Target, a DUF11 domain-containing protein from Streptomyces: MVLTRRARLLVSVAMATAATVSSVMWGAGKATGAVPAPVPVSAPVPVAAVAAMPVPAYRSVAPEADVSHHGHVSLWGEELGVWLLSENRGPSDVMRSTVRLRFSVALTGRQEMPSACLQADARTVLCRTGPLRAGGAAGRQFALELQLVGRPNEVVVRIDTAWNGGVTDRNPQNDRHEVLAPATGDEYVF

Starting design, an 84-residue minibinder: QEYFFTIEEMANIVDGIMSPEGYRIVDFEQKSKRHFRFILLPTSVSLDARPDDDDDRVAYITLETKQRPDGIIEIDYELEENVN

The site has two parts. The binder's fourth strand pairs with the target's N-terminal strand, which carries R5, R6, R8 and hydrophobic L9 to V11. The binder's first helix, first strand and a long loop cover a second surface around target L118, L126 and W163. The structures and all effects on binding are computational predictions, not measurements.

Q: Is the F28Y mutant predicted to bind the target worse?

A: Yes, worse. F28, in the binder's first strand, nestles against target A116, C117, L118, L126 and R128. Tyrosine adds a hydrogen bond to the backbone of target A116 but stops packing against that residue and C117. A hydroxyl seems to suit this largely nonpolar spot poorly, and F28 stays.

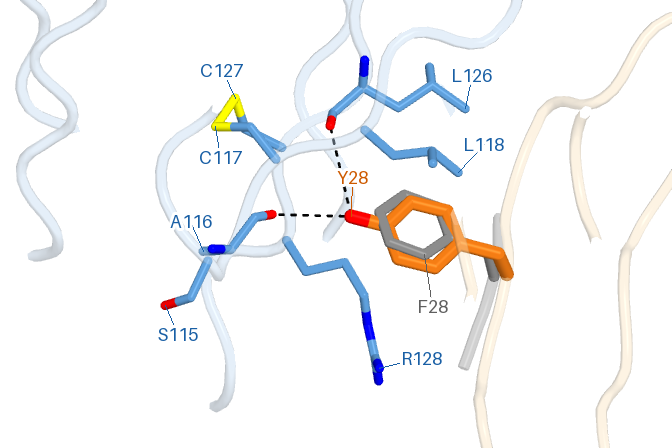
F28Y among target A116, C117, L118, L126 and R128, with the old side chain gray, the new one orange and target residues blue. Only one of the repeated predictions is pictured each time, with dashes for its possible hydrogen bonds; the discussion ignores those that don't recur across predictions.

Q: Is E8Q expected to increase the binder's affinity?

A: Yes, an increase is expected. In the first helix, E8 rests on target L118, whereas glutamine lies against target Q119 and hydrogen-bonds to its backbone. An amide can donate a hydrogen bond where a carboxylate cannot, which may explain the gain. E8Q is carried forward.

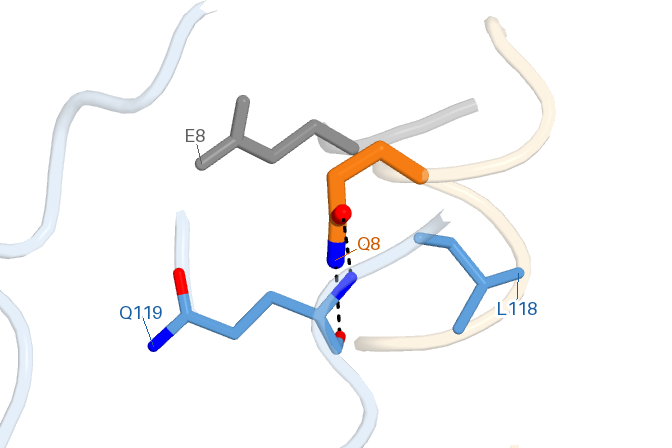
E8Q beside target L118 and Q119.

Q: Which direction does predicted binding move with I17L/V26I/D55V?

A: Upward. In the helix, L17 settles onto target L9, which isoleucine only grazed. In the first strand, I26 reaches target W163 as well as A162. Loop residue D55 had no lasting contact, but valine meets target W163 and G166. Each mutation adds nonpolar contact, so none can take sole credit. All three are kept.

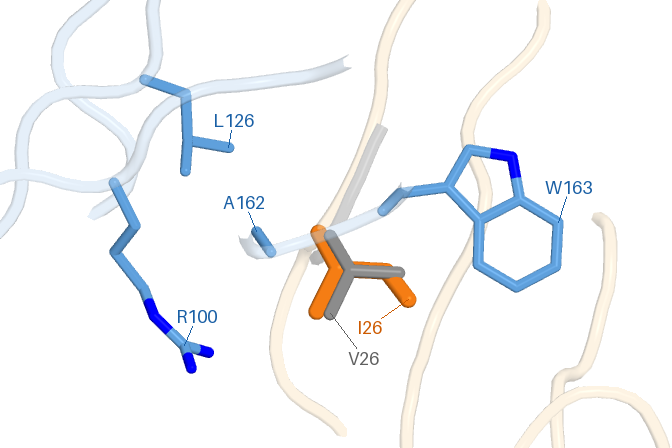
V26I with target R100, L126, A162 and W163.

Q: Would Y3I/E29D/R50M be a gain or a loss for modelled binding?

A: Neither one. Near the binder's N-terminus, I3 gives up most of tyrosine's contact with target V13 and A16. In the first strand, D29 keeps the salt bridge to target R96 and adds one to R128. In the loop, M50 loses bridges to target D169 and D175 but also removes a positive charge near target R176. These effects may offset one another, and the best design so far is unchanged.

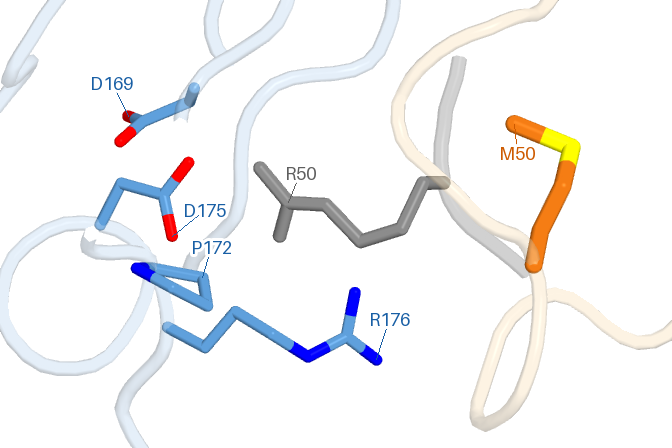
R50M near target D169, P172, D175 and R176.

Q: Is L79F predicted to weaken or strengthen association with the target?

A: It is predicted to do neither. Both residues lie against target R5 and make the same backbone hydrogen bond to it from the fourth strand. The ring finds no new partner, and L79 remains.

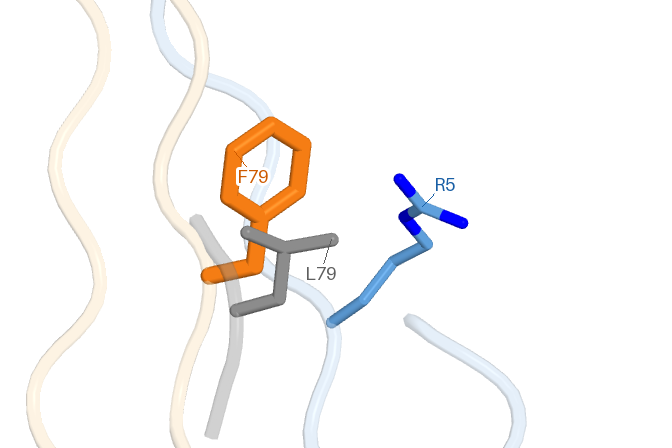
L79F beside target R5.

Q: Should we expect R50D/P51D/E78T to bind worse?

A: No, about equally. Neither new loop aspartate holds on to the target, so R50's salt bridges and P51's packing along target T161 to N164 disappear. In the fourth strand, T78 still touches target R6 but lacks glutamate's salt bridge. The contacts do not explain why these losses cost so little. The mutant is set aside.

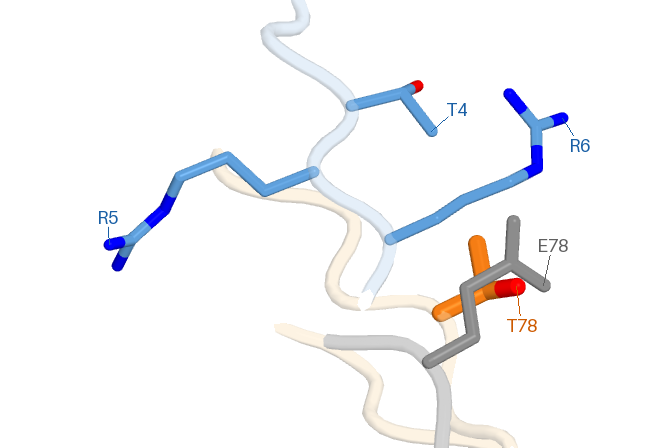
E78T alongside target T4, R5 and R6.

Q: Is D15P/Y60M/L79V expected to raise affinity?

A: No; no change is expected. Helix position 15 loses only a glancing contact with target A120, and third-strand position 60 has no stable contact either way. V79 preserves the pairing with target R5, although binder E21 loses its salt bridge to that arginine. None of the three is kept.

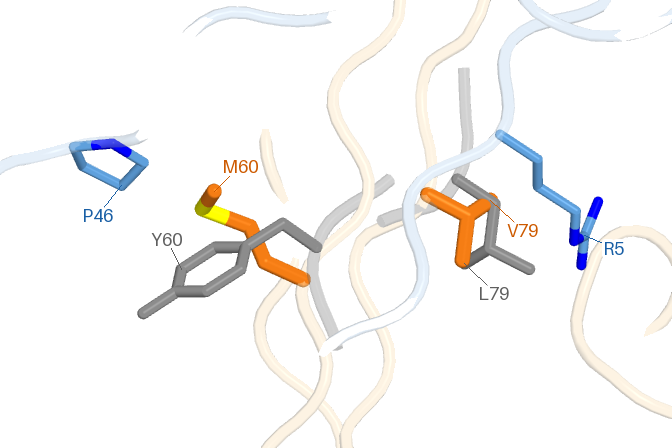
L79V and Y60M with target R5 and P46.

Q: Which way does computed binding move with P20S?

A: Nowhere; it stays flat. Neither proline nor serine at this helix position engages the target consistently, and P20 stays.

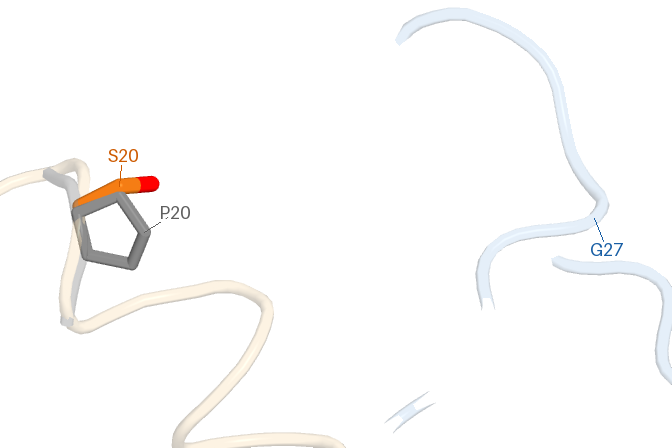
P20S with target G27.

Q: Would V83Y be a predicted gain or loss for binding?

A: Neither one. At the end of the fourth strand, both residues pair with the backbone of target M1 and lean on target L3. The extra bulk appears to add nothing, so valine remains.

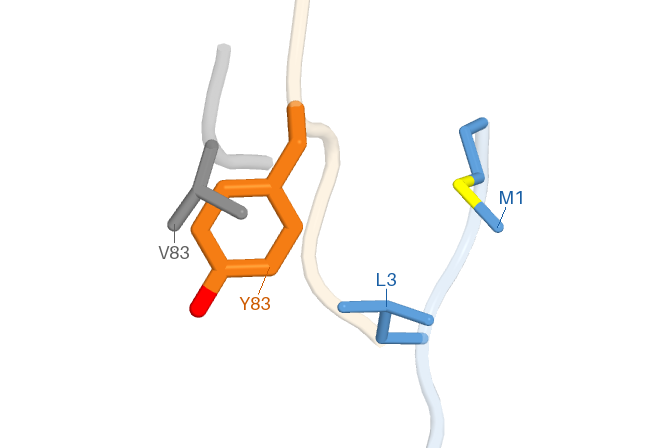
V83Y beside target M1 and L3.

Q: Does D54V weaken or strengthen the modelled association?

A: It strengthens it. Loop residue D54 has no regular partner, while valine just brushes target W163. Elsewhere, binder Q8 picks up target L118, and binder P51 lets go of target T161 and A162. Removing a charge near the tryptophan may help, though so light a contact is an incomplete explanation. D54V joins the best design so far.

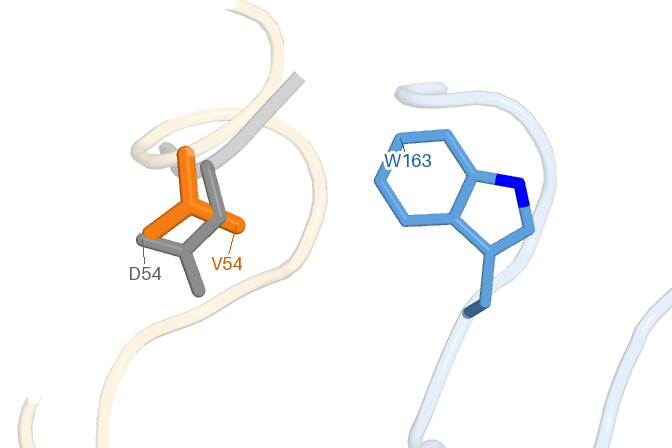
D54V near target W163.

Q: Is the D52S mutant predicted to bind worse?

A: No, about equally. Serine still sits against target T168 but loses aspartate's hydrogen bond to it, suggesting that this loop bond contributes little. D52 is retained.

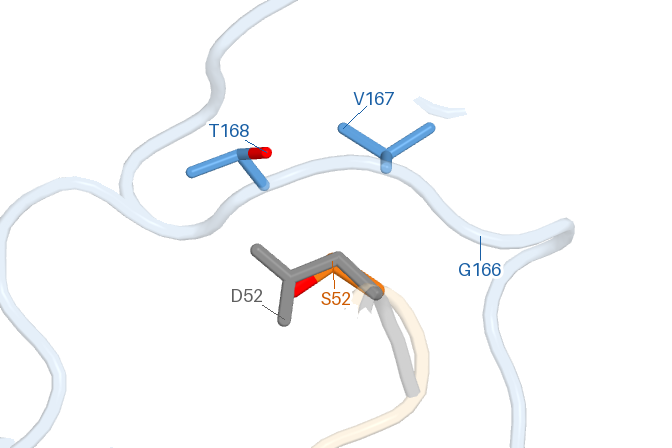
D52S with target G166, V167 and T168.

Q: Is F28L/R50L/E74M expected to increase affinity?

A: No; a large decrease is expected. L28 keeps target L118, L126 and R128 but no longer reaches A116 or C117. L50 loses the salt bridge to target D175, and fourth-strand M74 loses the one to target R8. Other mutants replaced R50 without a net penalty, which casts suspicion on positions 28 and 74, but neither mutation is tested alone. All three are dropped.

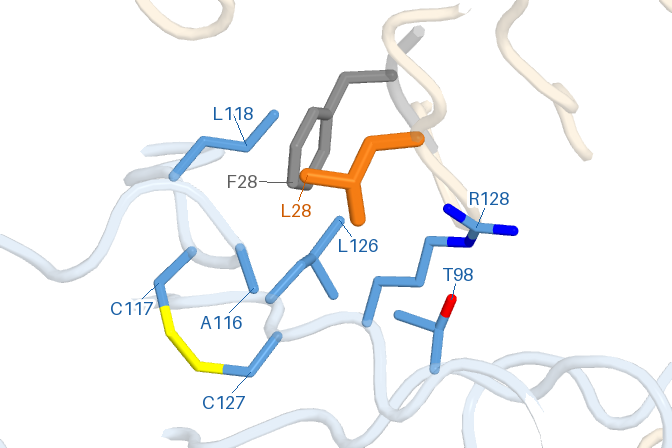
F28L among target A116, C117, L118, L126 and R128.

Q: Where does predicted binding go with G16K?

A: It stays flat. Like glycine, lysine at this helix position finds no lasting partner on the target, and it is not adopted.

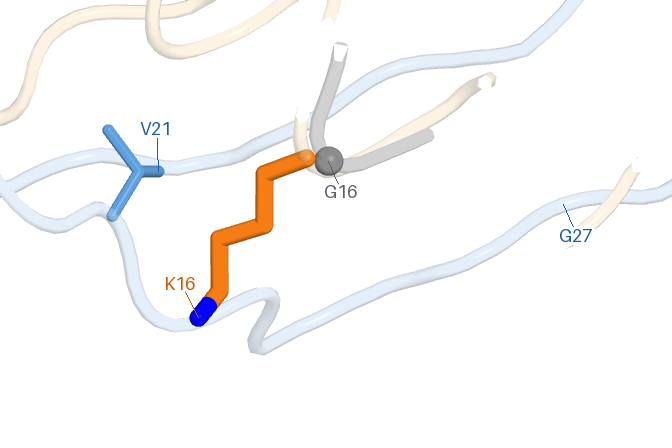
G16K with target V21 and G27.

Q: Would G16Y/D27F/L47R be a gain or a loss for computed binding?

A: A large loss. Y16 gains contact with target V21. In the first strand, F27 still touches target W163 but forfeits aspartate's salt bridge to target R96 and hydrogen bond to T98. In the loop, R47 keeps a backbone hydrogen bond to target R100 but stops packing against R102. Removing an acid and adding a base beside these arginines is a plausible cause, though the effects cannot be separated. The mutant is discarded.

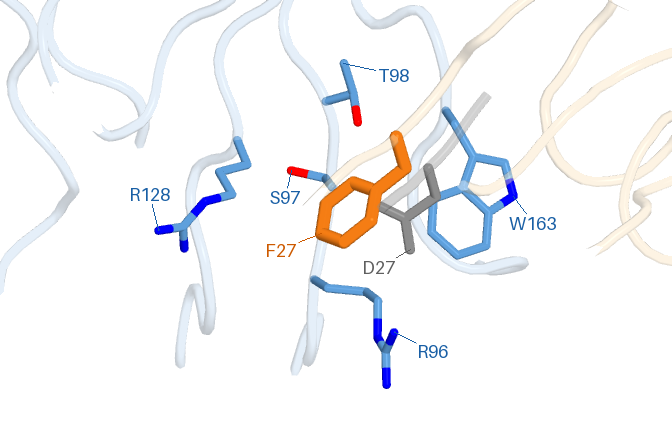
D27F with target R96, T98, R128 and W163.

Q: Does I25V/L47E/I75W weaken or strengthen the predicted association?

A: It does neither. First-strand position 25 only skims the target with either residue. E47 trades the backbone hydrogen bond to target R100 for a salt bridge to R102. W75 keeps its strand pairing and covers target L9 as well as V11, but binder neighbors I72 and E74 lose packing. Gains and losses may cancel, and the mutations are not kept.

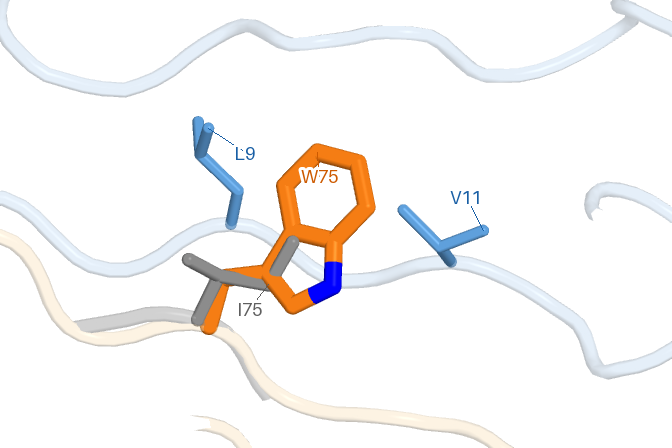
I75W beside target L9 and V11.

The best design overall carries E8Q/I17L/V26I/D54V/D55V and is predicted to bind far better than the start: QEYFFTIQEMANIVDGLMSPEGYRIIDFEQKSKRHFRFILLPTSVSLDARPDDVVDRVAYITLETKQRPDGIIEIDYELEENVN

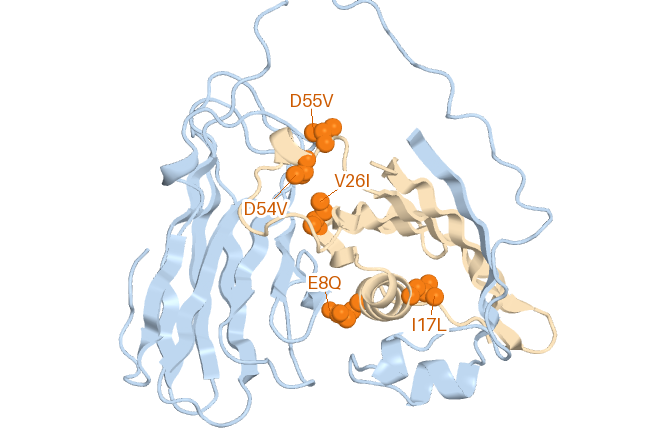
The final complex, with the target pale blue, the binder pale orange and side chains that differ from the start as orange spheres.

The predictions favor a binder that pairs residues 73 to 83 with the target's N-terminal strand and offers acids at 21, 74, 76, 78 and 81 to target R5, R6 and R8. On the second surface they favor phenylalanine at 28 for the patch around target L118, glutamine at 8 for the backbone of target Q119, and probably aspartate at 27 for target R96 and T98. Nonpolar side chains are favored as a group: L17 against target L9, and I26, V54 and V55 around target W163.

Extra bulk at binder positions 79 or 83 brings no predicted benefit. The changes to avoid are tyrosine at 28 and, judging only from combined mutations, shrinking F28, removing the acids at 27 and 74, or placing arginine at 47.